Designing a minibinder for Hymenobacter LptC

The binder covers a stretch of beta strand and its neighbouring loops on LptC, the periplasmic protein of the LPS export ABC transporter. All structures and outcomes here come from a prediction model, and real binding may differ.

Target: MREFRIWIGLGLALVGCQKQEADPTKKVKYEGPMMETTNVLTFVSDSAKLQVKLTAPLQQQFESGDVVYPKSVKLLFYSKDGQTVVNTITGDYGKQEKSKGLYSLRGHVRVKNEPKQQTLQTEELFYDQQRLLIYTKPEMYVHIETPTDTVDGYGLEADQNFTSYKLKKVTGKFSNVTETTTP

Starting binder, 93 residues: MPKILVLLQKVDDDGDKKYEPLTEEEAEELLEKLAKKKNGSYTFQKATKVRMHGKDEPLDAENVIIIKIFRSDDDDEDDELDLKLLEAELLEE

Swaps are always in the binder, and the residues they contact are the target's. Each design is compared with the parent sequence, the best so far, and replaces it only by ranking higher.

1. Problem: Strand residue Lys46 pairs backbones with target Leu41, while loop residue His53 pairs with Met34 and rests against it and Tyr30. Explain briefly how p.Lys46Glu + p.His53Arg changes predicted binding. Solution: It leaves binding about as is. Both pairings persist. Glu46 adds side-chain contact with Leu41 and Arg53 gives it up at Met34, possibly an even trade.

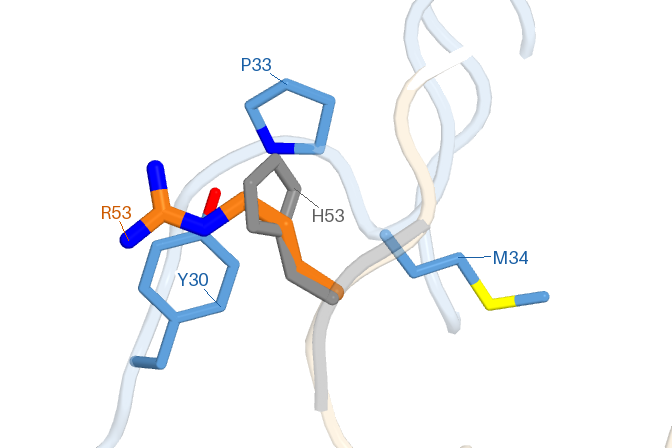
The p.His53Arg swap near target Tyr30, Pro33 and Met34, with the old side chain gray, the new orange and the target's residues blue. These views use one predicted model apiece and draw its polar contacts as dashes; the text goes by what most predictions agree on, which may be fewer bonds.

2. Problem: On the binder's strands, Lys17 sits near the like charge of target Lys98, and Ile66 leans on Met35. How should p.Lys17Val + p.Ile66Gln rank in predicted binding? Solution: Below the parent sequence. Val17 removes the repulsion, but polar Gln66 only grazes Met35 and Gln61. Losing hydrophobic cover on the methionine may outweigh the relief.

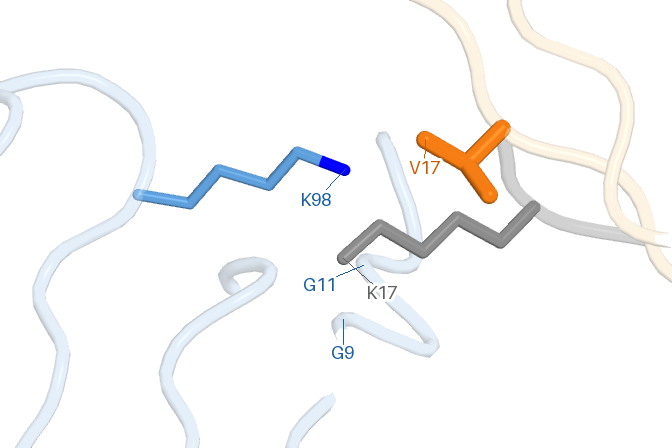
The p.Lys17Val swap with target Gly9, Gly11 and Lys98.

3. Problem: Tyr42 pairs backbones with target Ser45 and lies against it; Lys49, on the same strand, pairs with Thr38. Will modelled binding be looser after p.Tyr42Asn + p.Lys49Phe? Solution: Yes, far looser. No reliable complex emerges. Asparagine lacks tyrosine's broad ring and favors strands less, though either swap could be responsible.

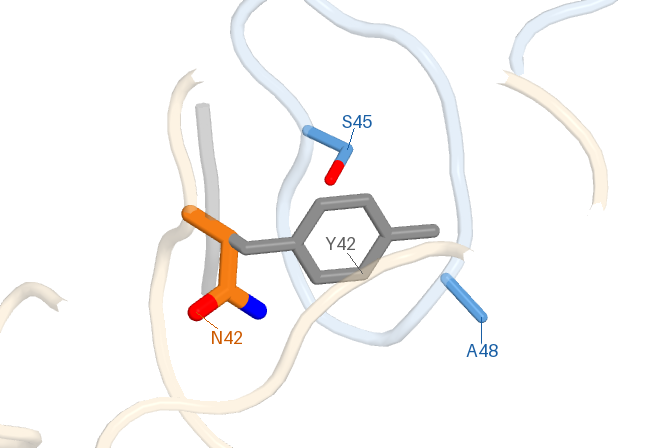
The p.Tyr42Asn swap beside target Ser45 and Ala48.

4. Problem: Loop residue Gly40 pairs backbones with target Ser47. Strand residue Gln45 touches Val40 and hydrogen-bonds to Thr42 and Gln59. What happens to predicted binding with p.Gly40Tyr + p.Gln45Asn? Solution: It probably deteriorates. Tyr40 keeps the pairing, but Asn45 retains only Thr42. Being one carbon shorter, it seems unable to reach the other partners.

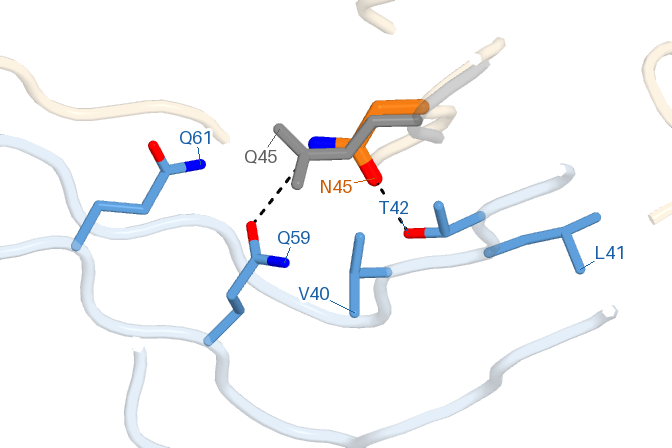
The p.Gln45Asn swap among target Val40, Thr42 and Gln59.

5. Problem: Tyr19 leans on target Met35, Tyr42 on Ser45, and Thr48 hydrogen-bonds to Thr38 and Asn39. How does p.Tyr19Trp + p.Tyr42Glu + p.Thr48Tyr change predicted binding? Solution: It erodes binding severely. The model cannot place the binder with confidence. Losing Tyr42's ring or Thr48's small, well-placed hydroxyl could matter, as could tryptophan's bulk.

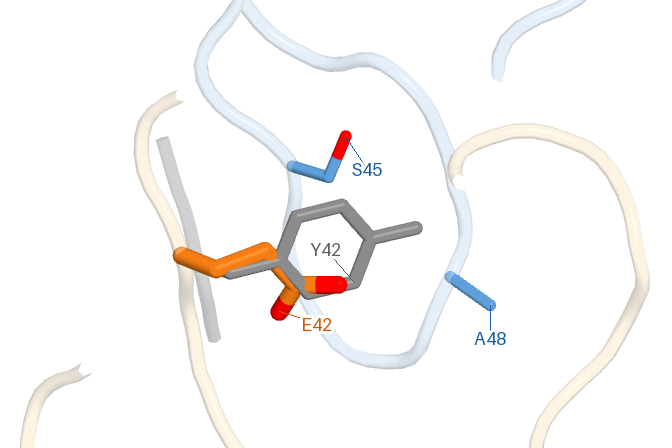
The p.Tyr42Glu swap beside target Ser45 and Ala48.

6. Problem: Loop residue Lys38 skims target Ser47 and Ala48, and strand residue Arg51 pairs backbones with Glu36. Where should p.Lys38Gln + p.Arg51Pro rank in modelled binding? Solution: Far below the parent sequence. No dependable pose is found. Proline is the likelier cause, since it lacks the backbone NH used in strand pairing.

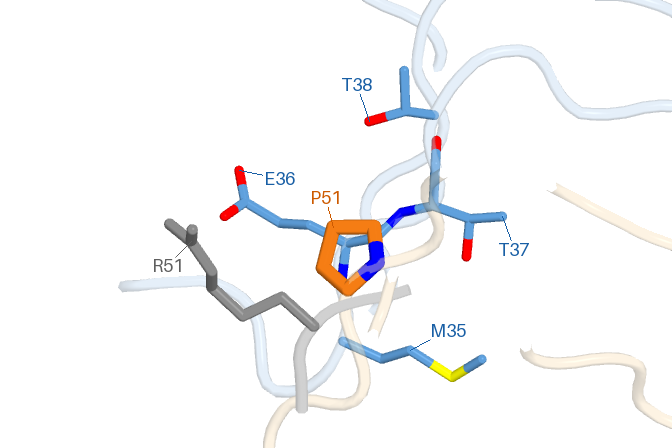
The p.Arg51Pro swap opposite target Met35, Glu36, Thr37 and Thr38.

7. Problem: Lys49 pairs backbones with target Thr38, and Met52 rests against Met35. Is the target expected to be held less tightly after p.Lys49Asn + p.Met52Trp? Solution: Yes, less tightly. Asn49 keeps its pairing, and Trp52 covers both Met34 and Met35 as the binder shifts. These contacts do not explain the decline.

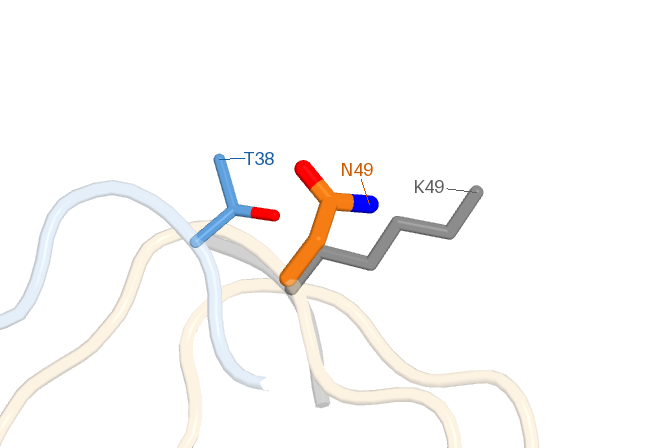
The p.Lys49Asn swap beside target Thr38.

8. Problem: Tyr19 lies against target Met35, and Lys46 pairs with Leu41. What becomes of predicted binding under p.Tyr19Arg + p.Lys46Arg? Solution: It probably deteriorates. Arg46 preserves the pairing, but Arg19 finds no lasting partner, and binder Met52 also leaves Met35. Uncovering that methionine plausibly costs more than a new salt bridge from binder Glu28 to target Lys53 returns.

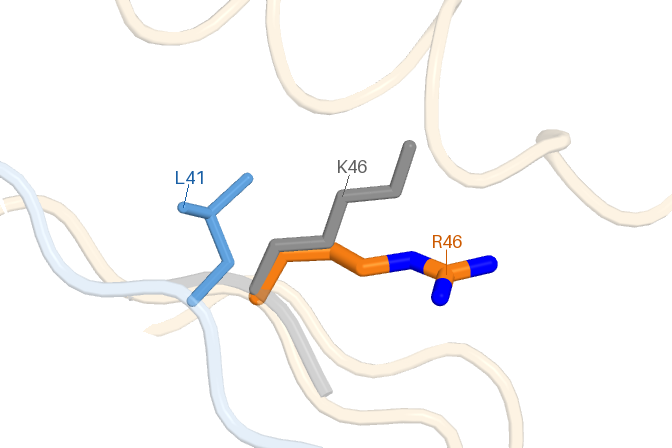
The p.Lys46Arg swap beside target Leu41.

9. Problem: Lys10 has no regular target contact, Gly40 pairs with target Ser47, and strand residue Val50 touches Met35. Explain how p.Lys10Gln + p.Gly40Ala + p.Val50Leu changes computed binding. Solution: It boosts binding, and this design becomes the parent sequence. Gln10 stays free, Ala40 adds a backbone bond to Ala48, and the longer Leu50 spans Met35 and Thr37. Either added contact may help.

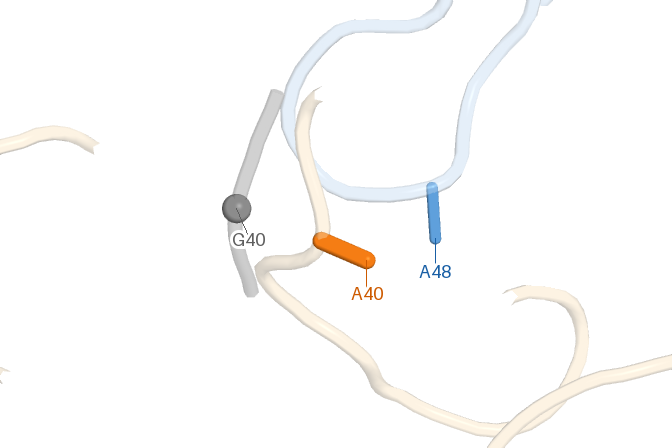
The p.Gly40Ala swap beside target Ala48.

10. Problem: Phe44 pairs backbones with target Phe43 and touches its side chain; Lys46 pairs with Leu41. How should p.Phe44Val + p.Lys46Glu rank in predicted binding? Solution: Above the parent sequence, so both swaps carry forward. Val44 keeps only the pairing, Glu46 again nestles against Leu41, and binder Thr43 meets target Val44. Valine's preference for strands may contribute, but neither swap is tested alone.

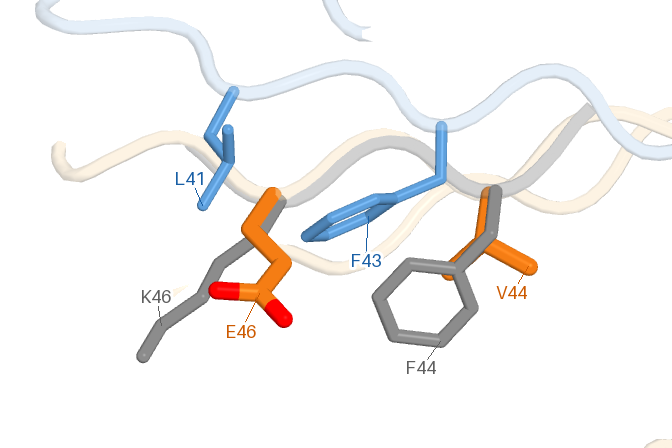
The p.Phe44Val + p.Lys46Glu swaps opposite target Leu41 and Phe43.

11. Problem: Tyr42 and Val44 pair with target Ser45 and Phe43, and Gln45 now hydrogen-bonds to Thr37, Thr42 and Gln59. Will modelled binding loosen after p.Tyr42Lys + p.Val44Ile + p.Gln45Tyr? Solution: Yes, greatly. No trustworthy complex forms. Isoleucine is a mild change, so suspicion falls on losing Tyr42's ring or Gln45's amide, which can both donate and accept hydrogen bonds.

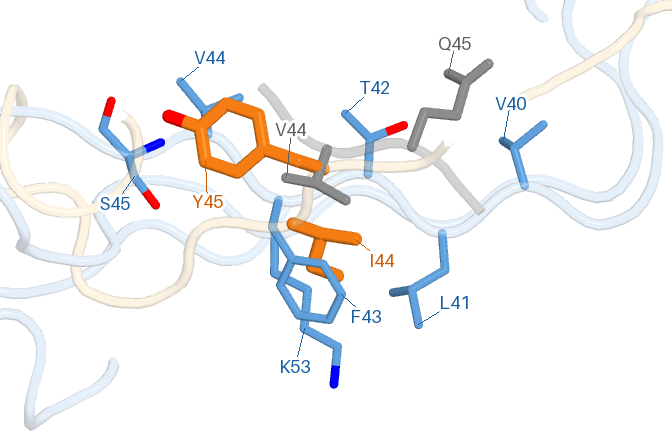
The p.Val44Ile + p.Gln45Tyr swaps along target Val40 to Ser45.

12. Problem: Asp12 has no lasting target contact. His53 touches target Tyr30 and Met34 and now hydrogen-bonds to Glu36. What happens to predicted binding with p.Asp12Glu + p.His53Arg? Solution: It probably improves, making this the parent sequence. Glu12 stays free, and Arg53 keeps only Tyr30 and the Met34 pairing. In the shifted pose, binder Lys68 bonds to target Gln61, which may help; the swapped residues' own contacts leave the gain unexplained.

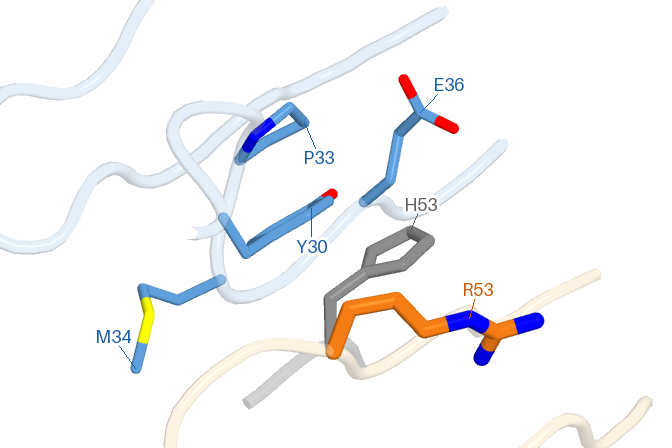
The p.His53Arg swap among target Tyr30, Met34 and Glu36.

13. Problem: Tyr19 rests against target Met35, Glu46 against Leu41, and helix residue Leu83 brushes Gln160. How does p.Tyr19Phe + p.Glu46Phe + p.Leu83Thr alter predicted binding? Solution: It leaves binding roughly unchanged. Phe19 still covers Met35, suggesting the ring matters more than the hydroxyl. Phe46 keeps its backbone pairing but leans on Phe43 instead, and Thr83 loses touch.

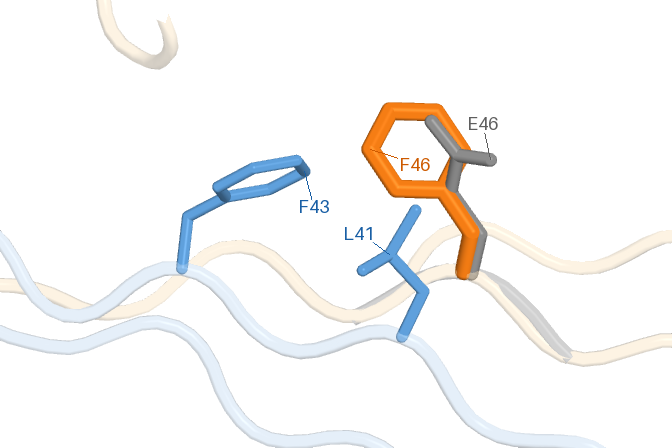
The p.Glu46Phe swap near target Leu41 and Phe43.

14. Problem: Pro21 makes no regular target contact, loop residue Asn39 grazes target Ser47, and strand residue Ser41 grazes Ser45 and Asp46. Where should p.Pro21Lys + p.Asn39Gly + p.Ser41Ile rank in modelled binding? Solution: About level with the parent sequence. Lys21 stays free, Gly39 bonds to Ser47, and Ile41 meets Asp46. Binder Lys38 and Arg71 lose their links to those same residues, perhaps cancelling the gains.

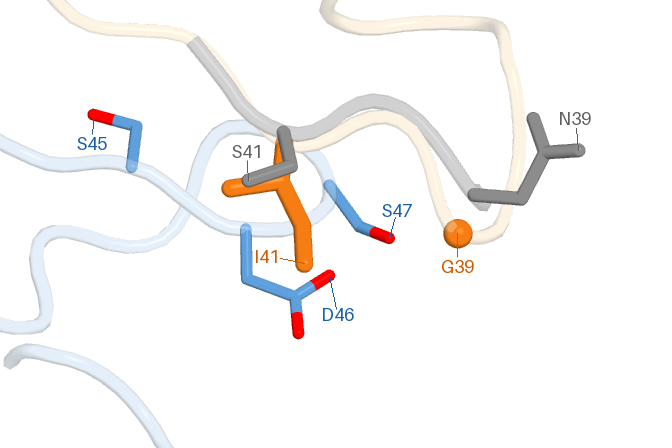
The p.Asn39Gly + p.Ser41Ile swaps beside target Ser45, Asp46 and Ser47.

15. Problem: Neither Gln10 nor Phe70, both in strands, steadily touches the target. Is binding expected to loosen after p.Gln10Lys + p.Phe70Leu? Solution: No, it is about equally tight. Neither replacement engages the target, which probably explains the tolerance and suggests Gln10 contributed little in design 9.

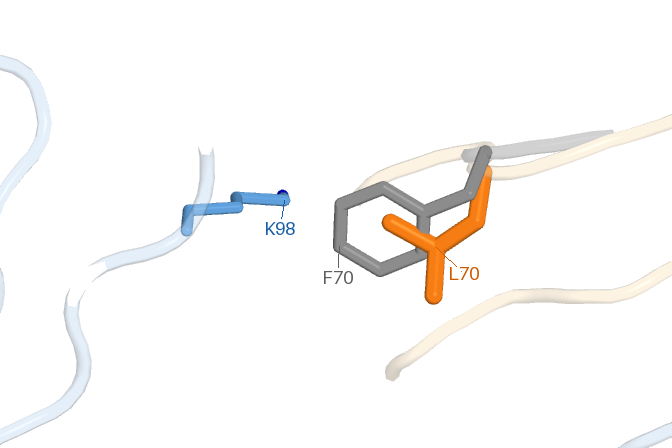
The p.Phe70Leu swap with target Lys98.

16. Problem: Strand residue Gln9 skims target Gln61, and Ile66 leans on Met35. What happens to predicted binding with p.Gln9Lys + p.Ile66Val? Solution: It probably deteriorates sharply. Neither new residue holds a contact, and binder Tyr19 also slips off Met35. Valine may be too short to sustain this hydrophobic cluster, though Lys9 could share the blame.

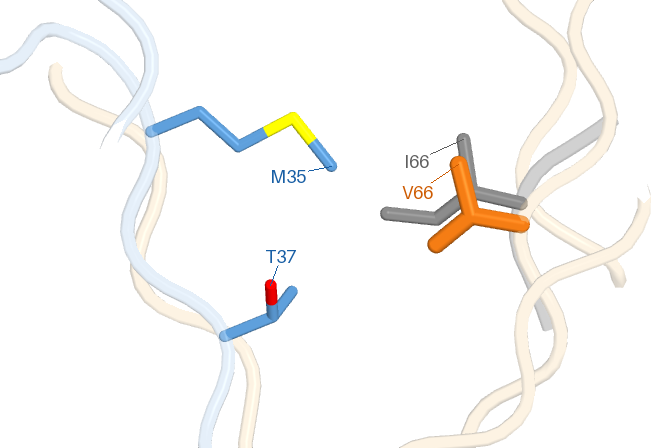
The p.Ile66Val swap near target Met35 and Thr37.

17. Problem: Lys17 remains near target Lys98. In the binder's helices, Ala35 brushes target Ala48 and Leu85 has no steady partner. Explain how p.Lys17Ile + p.Ala35Arg + p.Leu85Asp changes computed binding. Solution: It leaves binding much as is. Ile17 and Asp85 make no lasting contact, and Arg35 merely skims Ala48. The repulsion goes, but so does binder Lys68's bond to Gln61, perhaps offsetting it.

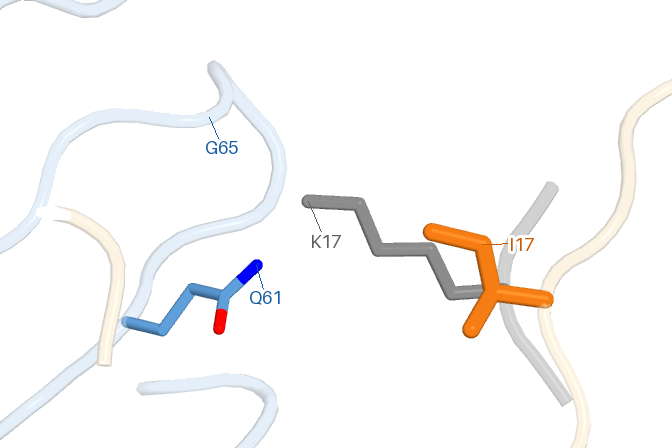
The p.Lys17Ile swap with target Gln61 and Gly65.

The best overall is design 12, carrying p.Lys10Gln + p.Asp12Glu + p.Gly40Ala + p.Phe44Val + p.Lys46Glu + p.Val50Leu + p.His53Arg. It is predicted to bind far better than the starting binder, through a confidently modelled interface.

Final binder: MPKILVLLQQVEDDGDKKYEPLTEEEAEELLEKLAKKKNASYTVQEATKLRMRGKDEPLDAENVIIIKIFRSDDDDEDDELDLKLLEAELLEE

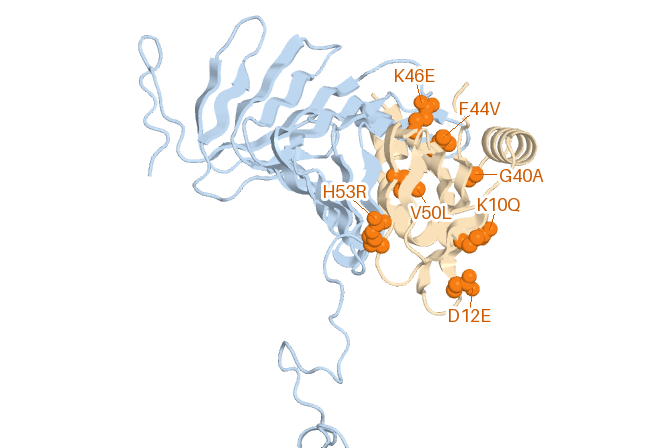
The whole final complex, target pale blue and binder pale orange, with side chains that differ from the start as orange spheres.

The predictions favor a binder whose residues 40 to 53 pair backbones with the target from Ser47 to Met34, uninterrupted by proline. They also favor hydrophobic cover on target Met35, supplied by an aromatic ring at binder position 19 and by Leu50, Met52 and Ile66. Designs that uncover this methionine with polar, charged or shorter side chains rank lower.

Along the paired strand, the favored binder keeps Gln45's long amide for target Thr37, Thr42 and Gln59, and Thr48's hydroxyl near Thr38 and Asn39. It keeps Tyr42 too, since every design replacing it loses a reliable pose, although always alongside other swaps. Ala40, Val44, Glu46 and Arg53 accompany predicted gains without earning individual credit. Position 46 appears tolerant, while extra bulk at 52 and removal of the positive charge at 17 bring no predicted benefit in the combinations tried.